Q: The target is a RelE/StbE family mRNA interferase toxin from the Parcubacteria group: MNIIVHPSFKKAYKKRIINNKKLAQKVDERVILFQTDPFHPLLKNHALTGKKQDQRAISATGDYRIVYAPLSDNRALLLDVGTHNQVY

The starting binder is a nanobody: DVQLVESGGGLVQPGGSLRLSCAASGRTSSIKIMGWFRQAPGKAREFVVAISRRGYTVDAVSLEGRFTISRDNAKNTVYLQINSLRPEDTAVYYCASSENDGPLLFLFSEGYDYWGQGTLVTVSS

This is the structural model for those sequences.
Amino acid sequence: MNIIVHPSFKKAYKKRIINNKKLAQKVDERVILFQTDPFHPLLKNHALTGKKQDQRAISATGDYRIVYAPLSDNRALLLDVGTHNQVY
Amino acid sequence: DVQLVESGGGLVQPGGSLRLSCAASGRTSSIKIMGWFRQAPGKAREFVVAISRRGYTVDAVSLEGRFTISRDNAKNTVYLQINSLRPEDTAVYYCASSENDGPLLFLFSEGYDYWGQGTLVTVSS
Repeated sequence: MNIIVHPSFKKAYKKRIINNKKLAQKVDERVILFQTDPFHPLLKNHALTGKKQDQRAISATGDYRIVYAPLSDNRALLLDVGTHNQVY
Repeated sequence: DVQLVESGGGLVQPGGSLRLSCAASGRTSSIKIMGWFRQAPGKAREFVVAISRRGYTVDAVSLEGRFTISRDNAKNTVYLQINSLRPEDTAVYYCASSENDGPLLFLFSEGYDYWGQGTLVTVSS
């Protein structure tokens, strides 16, 4: 799985994740797992509903989620990262 | 500890293509990630694309798939193929490497340990 990064994801990561080293390591480990096996059970990969019906979420650690849009050719557009309340 | 040398920059016309190279030397076995950044005049340095040792890529969406990273592990070299060049692609392009395998840290310049000197790409009609 190759990743394309939207500016919204980069901003969210910088604001919410990058300065907490343990959290950043866990989020990064889940992105590695996502690239290797996007539907691994630990990711709890699931479709979103409503206005976000073309998007999916994976679980990073604890309450943290990564939101993405699936694209053709085994690619994913990363859109948001944060706690459940921040991304939904 | 790691030295990076970019090459392949130059003057091109809009719609053209260019292939940049970044050759790594020194402690190349420690490299986990290699990536490209660019800095246009008067702008902050921005992420372009990165590739992991396993070959997984991370791209910036704003580049619309026009930039393709590849690597030759035997030569410790990464390439950046830039297609459909536009005037806004005019920038100094920097190669960088990281000993860290955290894929999201390569979105930021702070995630990279070593940098090349840069190669200028100018796109003008």

Where do they meet?

A: With each chain numbered sequentially, binder T57 and D59 in CDR2 and framework V61 pair their backbones with a target strand at I3 and V5, while binder Y56 rests against target Q35 and T36. In CDR3, P103, L104, L107 and F108 cover a largely helical target surface including F9, Y13, D28 and V31. All structures and outcomes here are computed, so they are plausible but unmeasured.

Q: What happens with the binder mutations V58->A, L105->R and F108->S?

A: Predicted binding is reduced. F108 lies against target K10, Y13, K14 and I18, whereas serine only grazes K10. Losing that cover is a likely cause, though the mutations are not separated. The start remains the template, the design each step builds on.

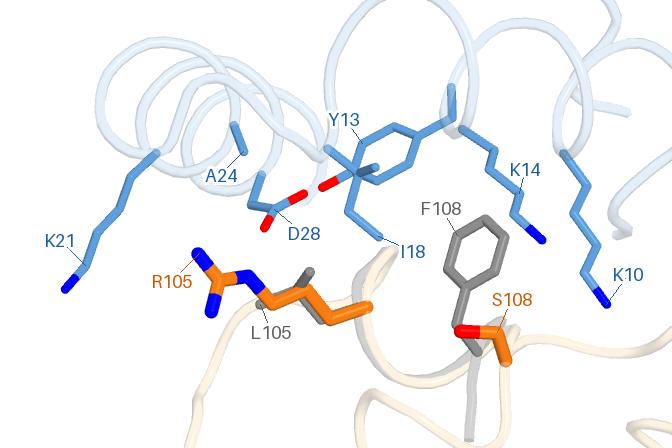
F108->S and L105->R near target Y13, I18 and D28, with old side chains gray, new ones orange and target residues blue. Throughout, dashed lines are the polar contacts of just the one model drawn; the description keeps to bonds found in a majority of the models.

Q: What about V58->A with L107->V and F108->M?

A: The modelled interface deteriorates. A58 still touches target I3, but the shorter V107 misses target F9, and M108 gives up target K14. Being hydrophobic may not be enough without the reach and shape.

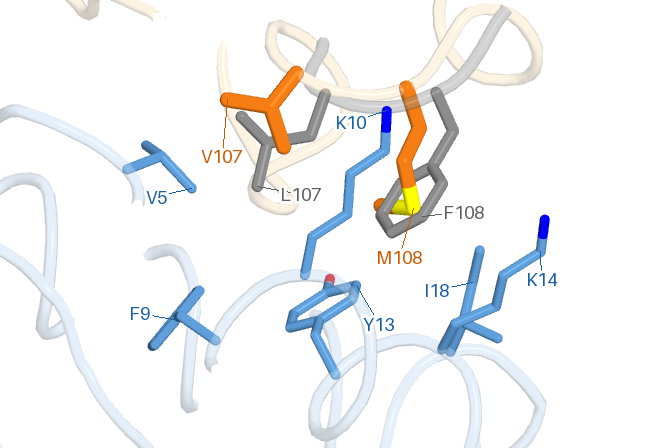
F108->M and L107->V beside target V5, F9, Y13 and K14.

Q: And N100->R with L105->R?

A: Computed binding goes up, and this becomes the template. L105 only brushes the target, while arginine forms a salt bridge with target D28. Binder D101 also gains contact with target I32. The charge pair may help, but R100 could contribute indirectly despite having no stable contact.

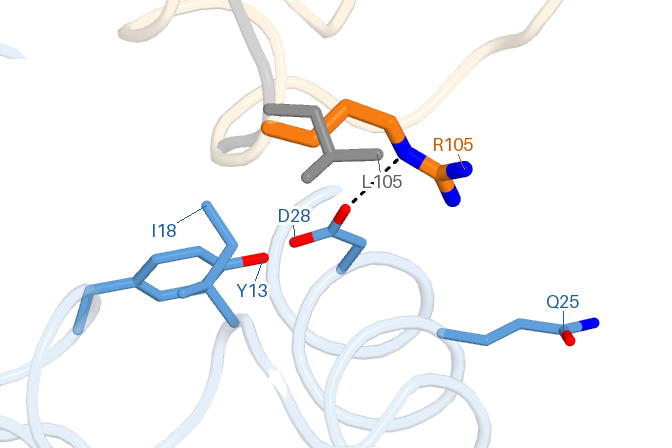
L105->R near target Y13, I18 and D28.

Q: How do Y56->R, T57->I and F108->L fare?

A: They bring a predicted loss. R56 hydrogen-bonds to target Q35 but leaves T36, I57 lacks the hydroxyl that bonds to target N2, and L108 no longer reaches target K10 or Y13. Any of these could matter.

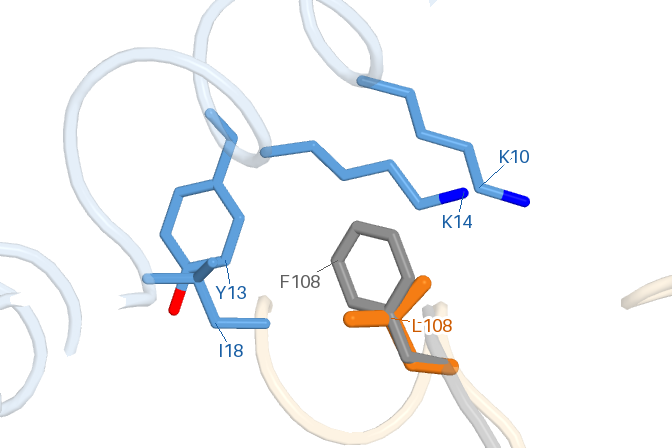
F108->L beside target K10, Y13, K14 and I18.

Q: What do V58->T and G102->A do?

A: The modelled interface improves, and both join the template. Threonine, shaped much like valine, keeps the contact with target I3. Alanine settles against target D28, which glycine scarcely reaches, and may also stiffen the loop. Neither can be credited alone.

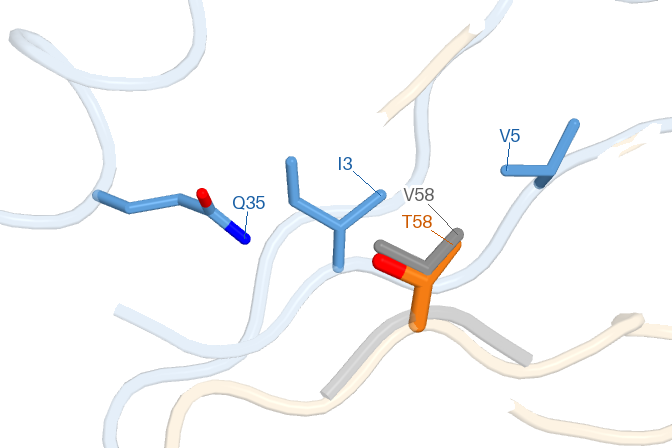
V58->T near target I3, V5 and Q35.

Q: Suppose the step is P103->M and L104->W?

A: Computed binding goes down. Proline sits against target V31 and I32, while methionine finds no lasting partner. W104 touches target Y13 and D28 but loses leucine's contacts with F9 and V31, so the hydrophobic patch seems less well covered.

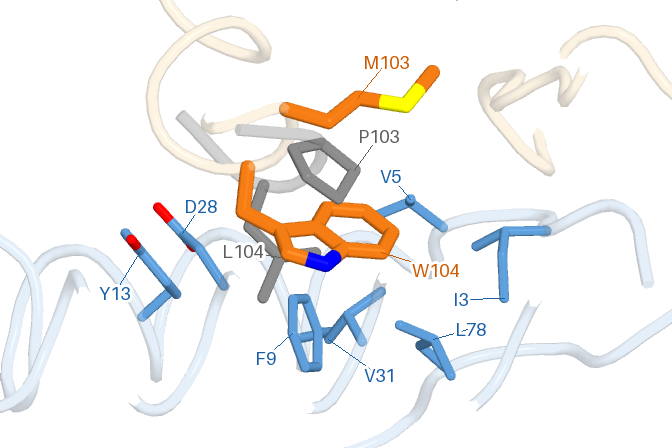
L104->W and P103->M near target F9, Y13, D28 and V31.

Q: And T57->L with D101->V?

A: Predicted binding is reduced. V101 meets target I32 just as aspartate does. L57 keeps the backbone bonds but replaces the side-chain hydrogen bond to target N2 with simple contact, possibly a poor trade beside a polar amide.

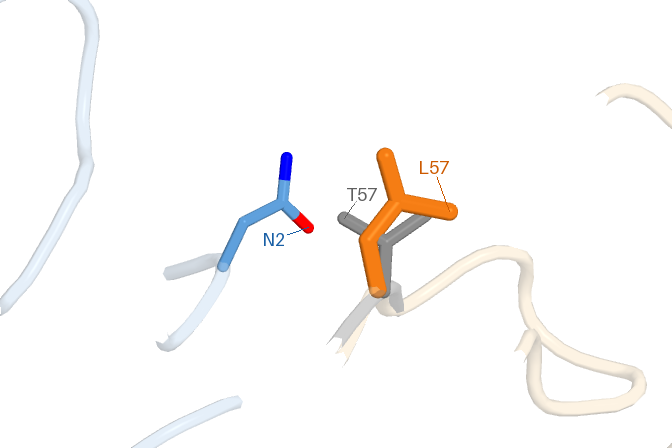
T57->L beside target N2.

Q: What about T57->Q with L107->F?

A: This is a predicted loss. Glutamine, though polar, also misses the side-chain bond to target N2. F107 adds contact with target F9 but loses its backbone hydrogen bond to target K10. The lost bonds may outweigh the added contact.

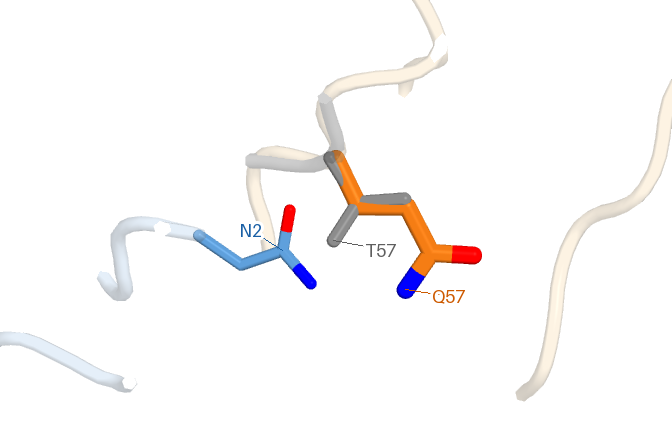
T57->Q beside target N2.

Q: What comes of S98->A, R105->L and F106->A?

A: A large predicted gain, and all three enter the template. By this stage R105 only skims target Y13 and D28, without its salt bridge. The restored leucine leans on target I18, and its backbone hydrogen-bonds to D28. Binder P103 and L104 regain target D28, and binder L107 regains target F9, although T57 loses its side-chain bond to target N2. Positions 98 and 106 have no stable target contact before or after, so the alanines may help the loop settle.

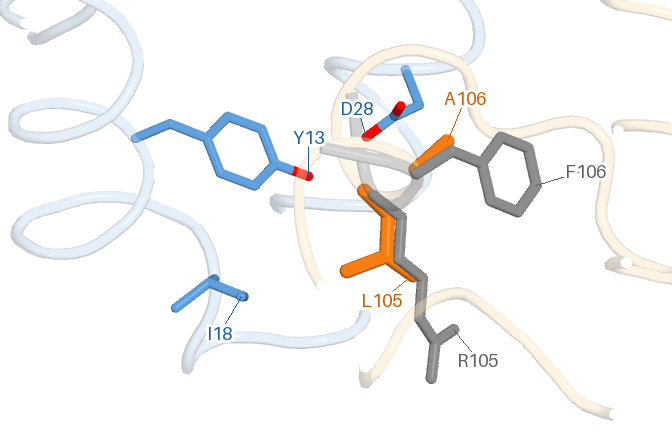
R105->L and F106->A with target Y13, I18 and D28.

Q: How about R54->G, P103->V and L104->F?

A: The modelled interface deteriorates. F104 reaches further, adding target V27, I66 and L78, but V103 loses target I32, and G54 drops arginine's faint contacts. Removing proline's rigidity could cost more than the larger ring supplies.

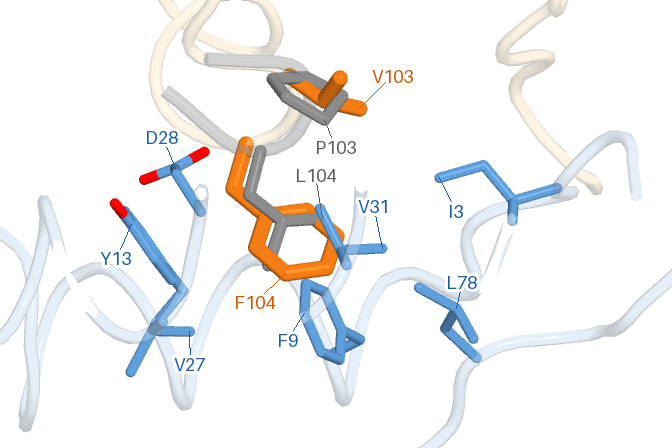
L104->F and P103->V near target F9, V27, V31 and L78.

Q: And Y56->Q, A102->H and L104->H?

A: Computed binding goes down sharply. H102 and H104 hydrogen-bond to target Q35 and Y13 respectively, but H104 leaves target F9 and V31. Binder P103 comes off its helix contacts, and Q56 loses target T36. New polar bonds apparently cannot replace the hydrophobic fit.

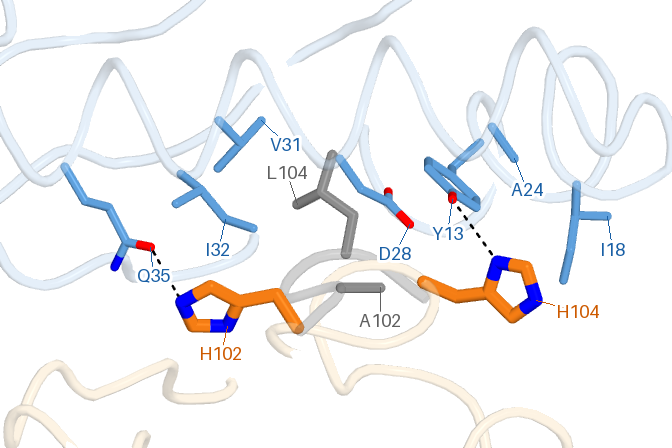
L104->H and A102->H near target Y13, V31, I32 and Q35.

Q: What follows from Y56->S, T57->F and L104->R?

A: A large predicted loss. R104 forms a salt bridge with target D28 but abandons F9 and V31. The strand pairing also slips, with binder S56 and T58 taking over the backbone bonds to target I3 and V5. Both halves of the interface are disturbed.

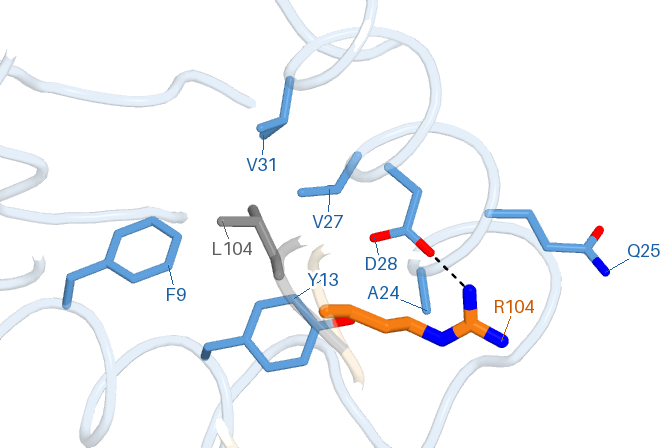
L104->R near target F9, Y13, D28 and V31.

Q: What about P103->H and F108->H?

A: Predicted binding is greatly reduced. H103 loses proline's seat on target V31 and I32, only glancing off D28 and Q35. H108 keeps all of phenylalanine's partners, so the contacts point toward position 103, though a more polar ring at 108 may also hurt.

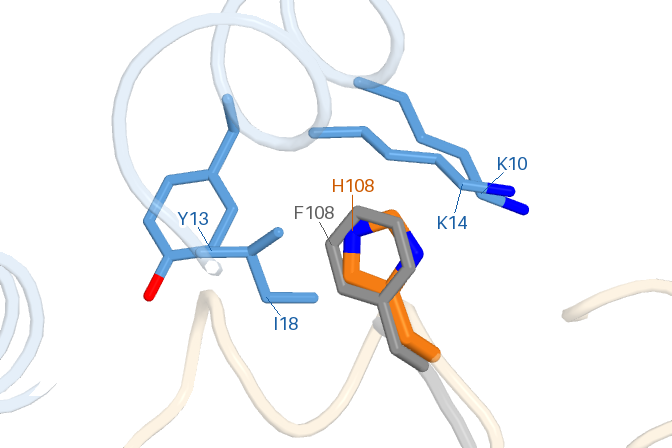
F108->H beside target K10, Y13, K14 and I18.

Q: And L104->Q with L105->I?

A: The modelled interface deteriorates markedly. Q104 keeps leucine's neighbours, but placing an amide against target F9 and V31 is probably costly, since it must shed water there. I105 also trades target I18 for Y13 and loses the backbone bond to D28.

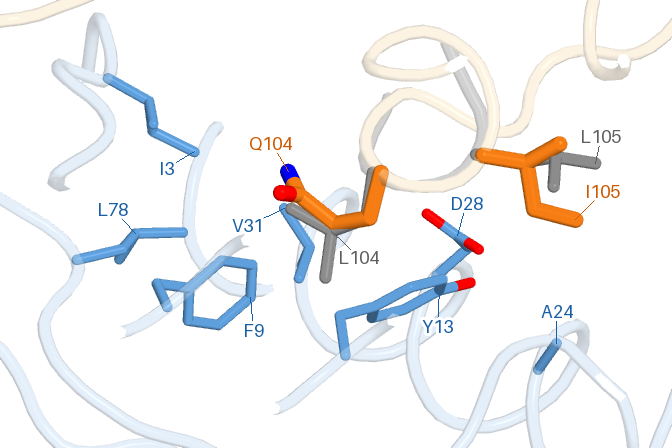
L104->Q and L105->I near target F9, Y13, D28 and V31.

Q: How do R54->L and A102->Y compare with the template?

A: Predicted binding is essentially unchanged, so the template stays. L54 loses only marginal contacts with target I32 and T36, while Y102 keeps target D28 and adds Q25. There seems to be room for a ring here, without clear benefit.

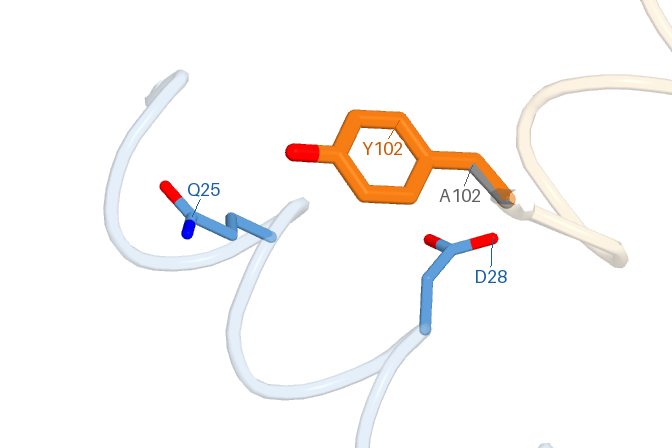
A102->Y beside target Q25 and D28.

Q: And R54->Q with L107->I?

A: Computed binding holds about level, and neither is kept. Q54 has no lasting contact, and I107 stays on target V5 while exchanging F9 for K10, apparently an even trade.

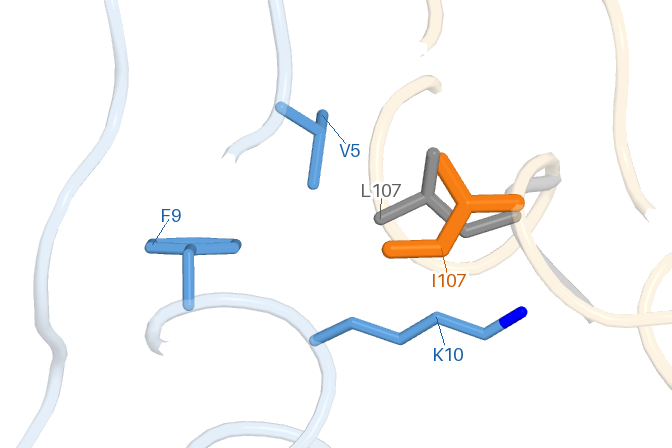
L107->I beside target V5, F9 and K10.

Q: What do L105->Y and L107->M give?

A: No clear predicted gain or loss, so the template stands. Y105 preserves the contact with target I18 and the backbone bond to D28. M107 keeps target V5 and F9 and adds K10 and Y13. Both positions seem to tolerate other sizeable, mostly nonpolar side chains.

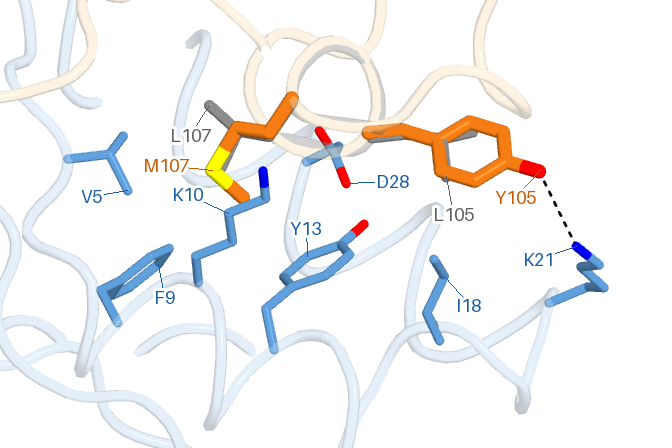
L107->M and L105->Y near target V5, F9, I18 and D28.

Q: What about Y56->G and L105->W?

A: Computed binding goes down. W105 retains leucine's contacts, but glycine cannot cover target Q35 and T36 as tyrosine does. Binder D101 and L107 also lose target I32 and F9 respectively. The missing tyrosine is a plausible cause, though tryptophan's bulk may contribute.

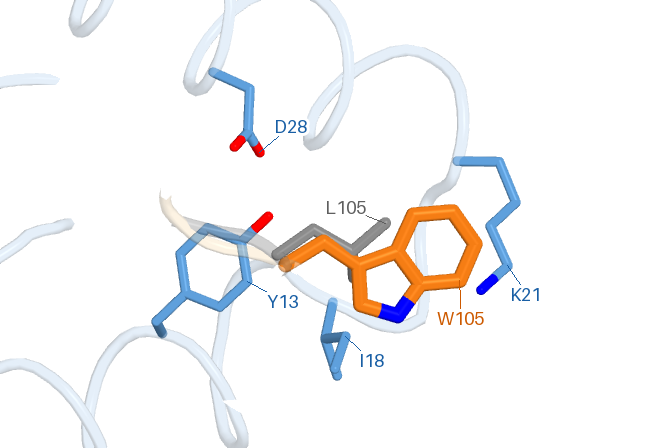
L105->W near target Y13, I18, K21 and D28.

Q: And D59->M, L104->W and F108->W?

A: The predicted loss is large. M59 maintains the strand pairing, and W104 extends to target I3, V27 and L78. However, W108 loses target Y13 and K14, binder L105 loses its bond to target D28, and binder L107 leaves target F9. The bigger rings may push the loop out of place.

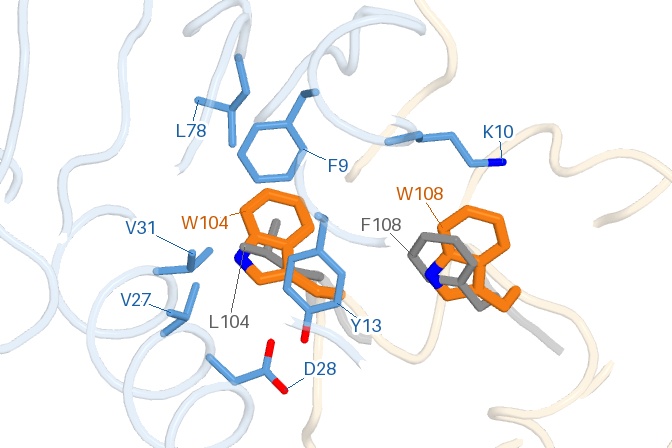
L104->W and F108->W near target F9, Y13, V27 and L78.

Q: Which design comes out best overall?

A: The template from the ninth step, whose predicted binding is greatly improved over the start, with a confidently modelled interface. It carries V58->T, S98->A, N100->R, G102->A and F106->A, with position 105 back at leucine.

Its sequence is: DVQLVESGGGLVQPGGSLRLSCAASGRTSSIKIMGWFRQAPGKAREFVVAISRRGYTTDAVSLEGRFTISRDNAKNTVYLQINSLRPEDTAVYYCASAERDAPLLALFSEGYDYWGQGTLVTVSS

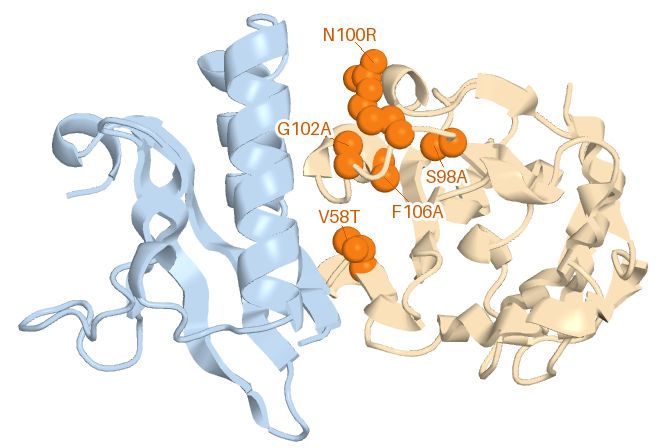
The final complex, with the target pale blue, the binder pale orange and side chains that differ from the start as orange spheres.

Q: What does this target want from a binder?

A: The predictions favor two anchors. One is backbone pairing from binder positions 57, 59 and 61 to target I3 and V5, with tyrosine at 56 over target Q35 and T36 and compact threonines at 57 and 58.

The other is a closely fitted, hydrophobic CDR3: proline at 103 against target V31 and I32, leucine at 104 among target F9, Y13 and V31, and phenylalanine at 108 across target K10, Y13, K14 and I18. Leucine suits 105 and 107, with some latitude. Alanines at 98, 102 and 106 accompany predicted gains, so residues outside the interface deserve attention too.

The predictions disfavor polar, charged or aromatic replacements at 104, and every step that replaces binder Y56, T57, P103 or F108 brings a predicted loss. Because the mutations come in groups, these preferences are inferences. Extra contacts repeatedly fail to help when existing ones are lost in exchange.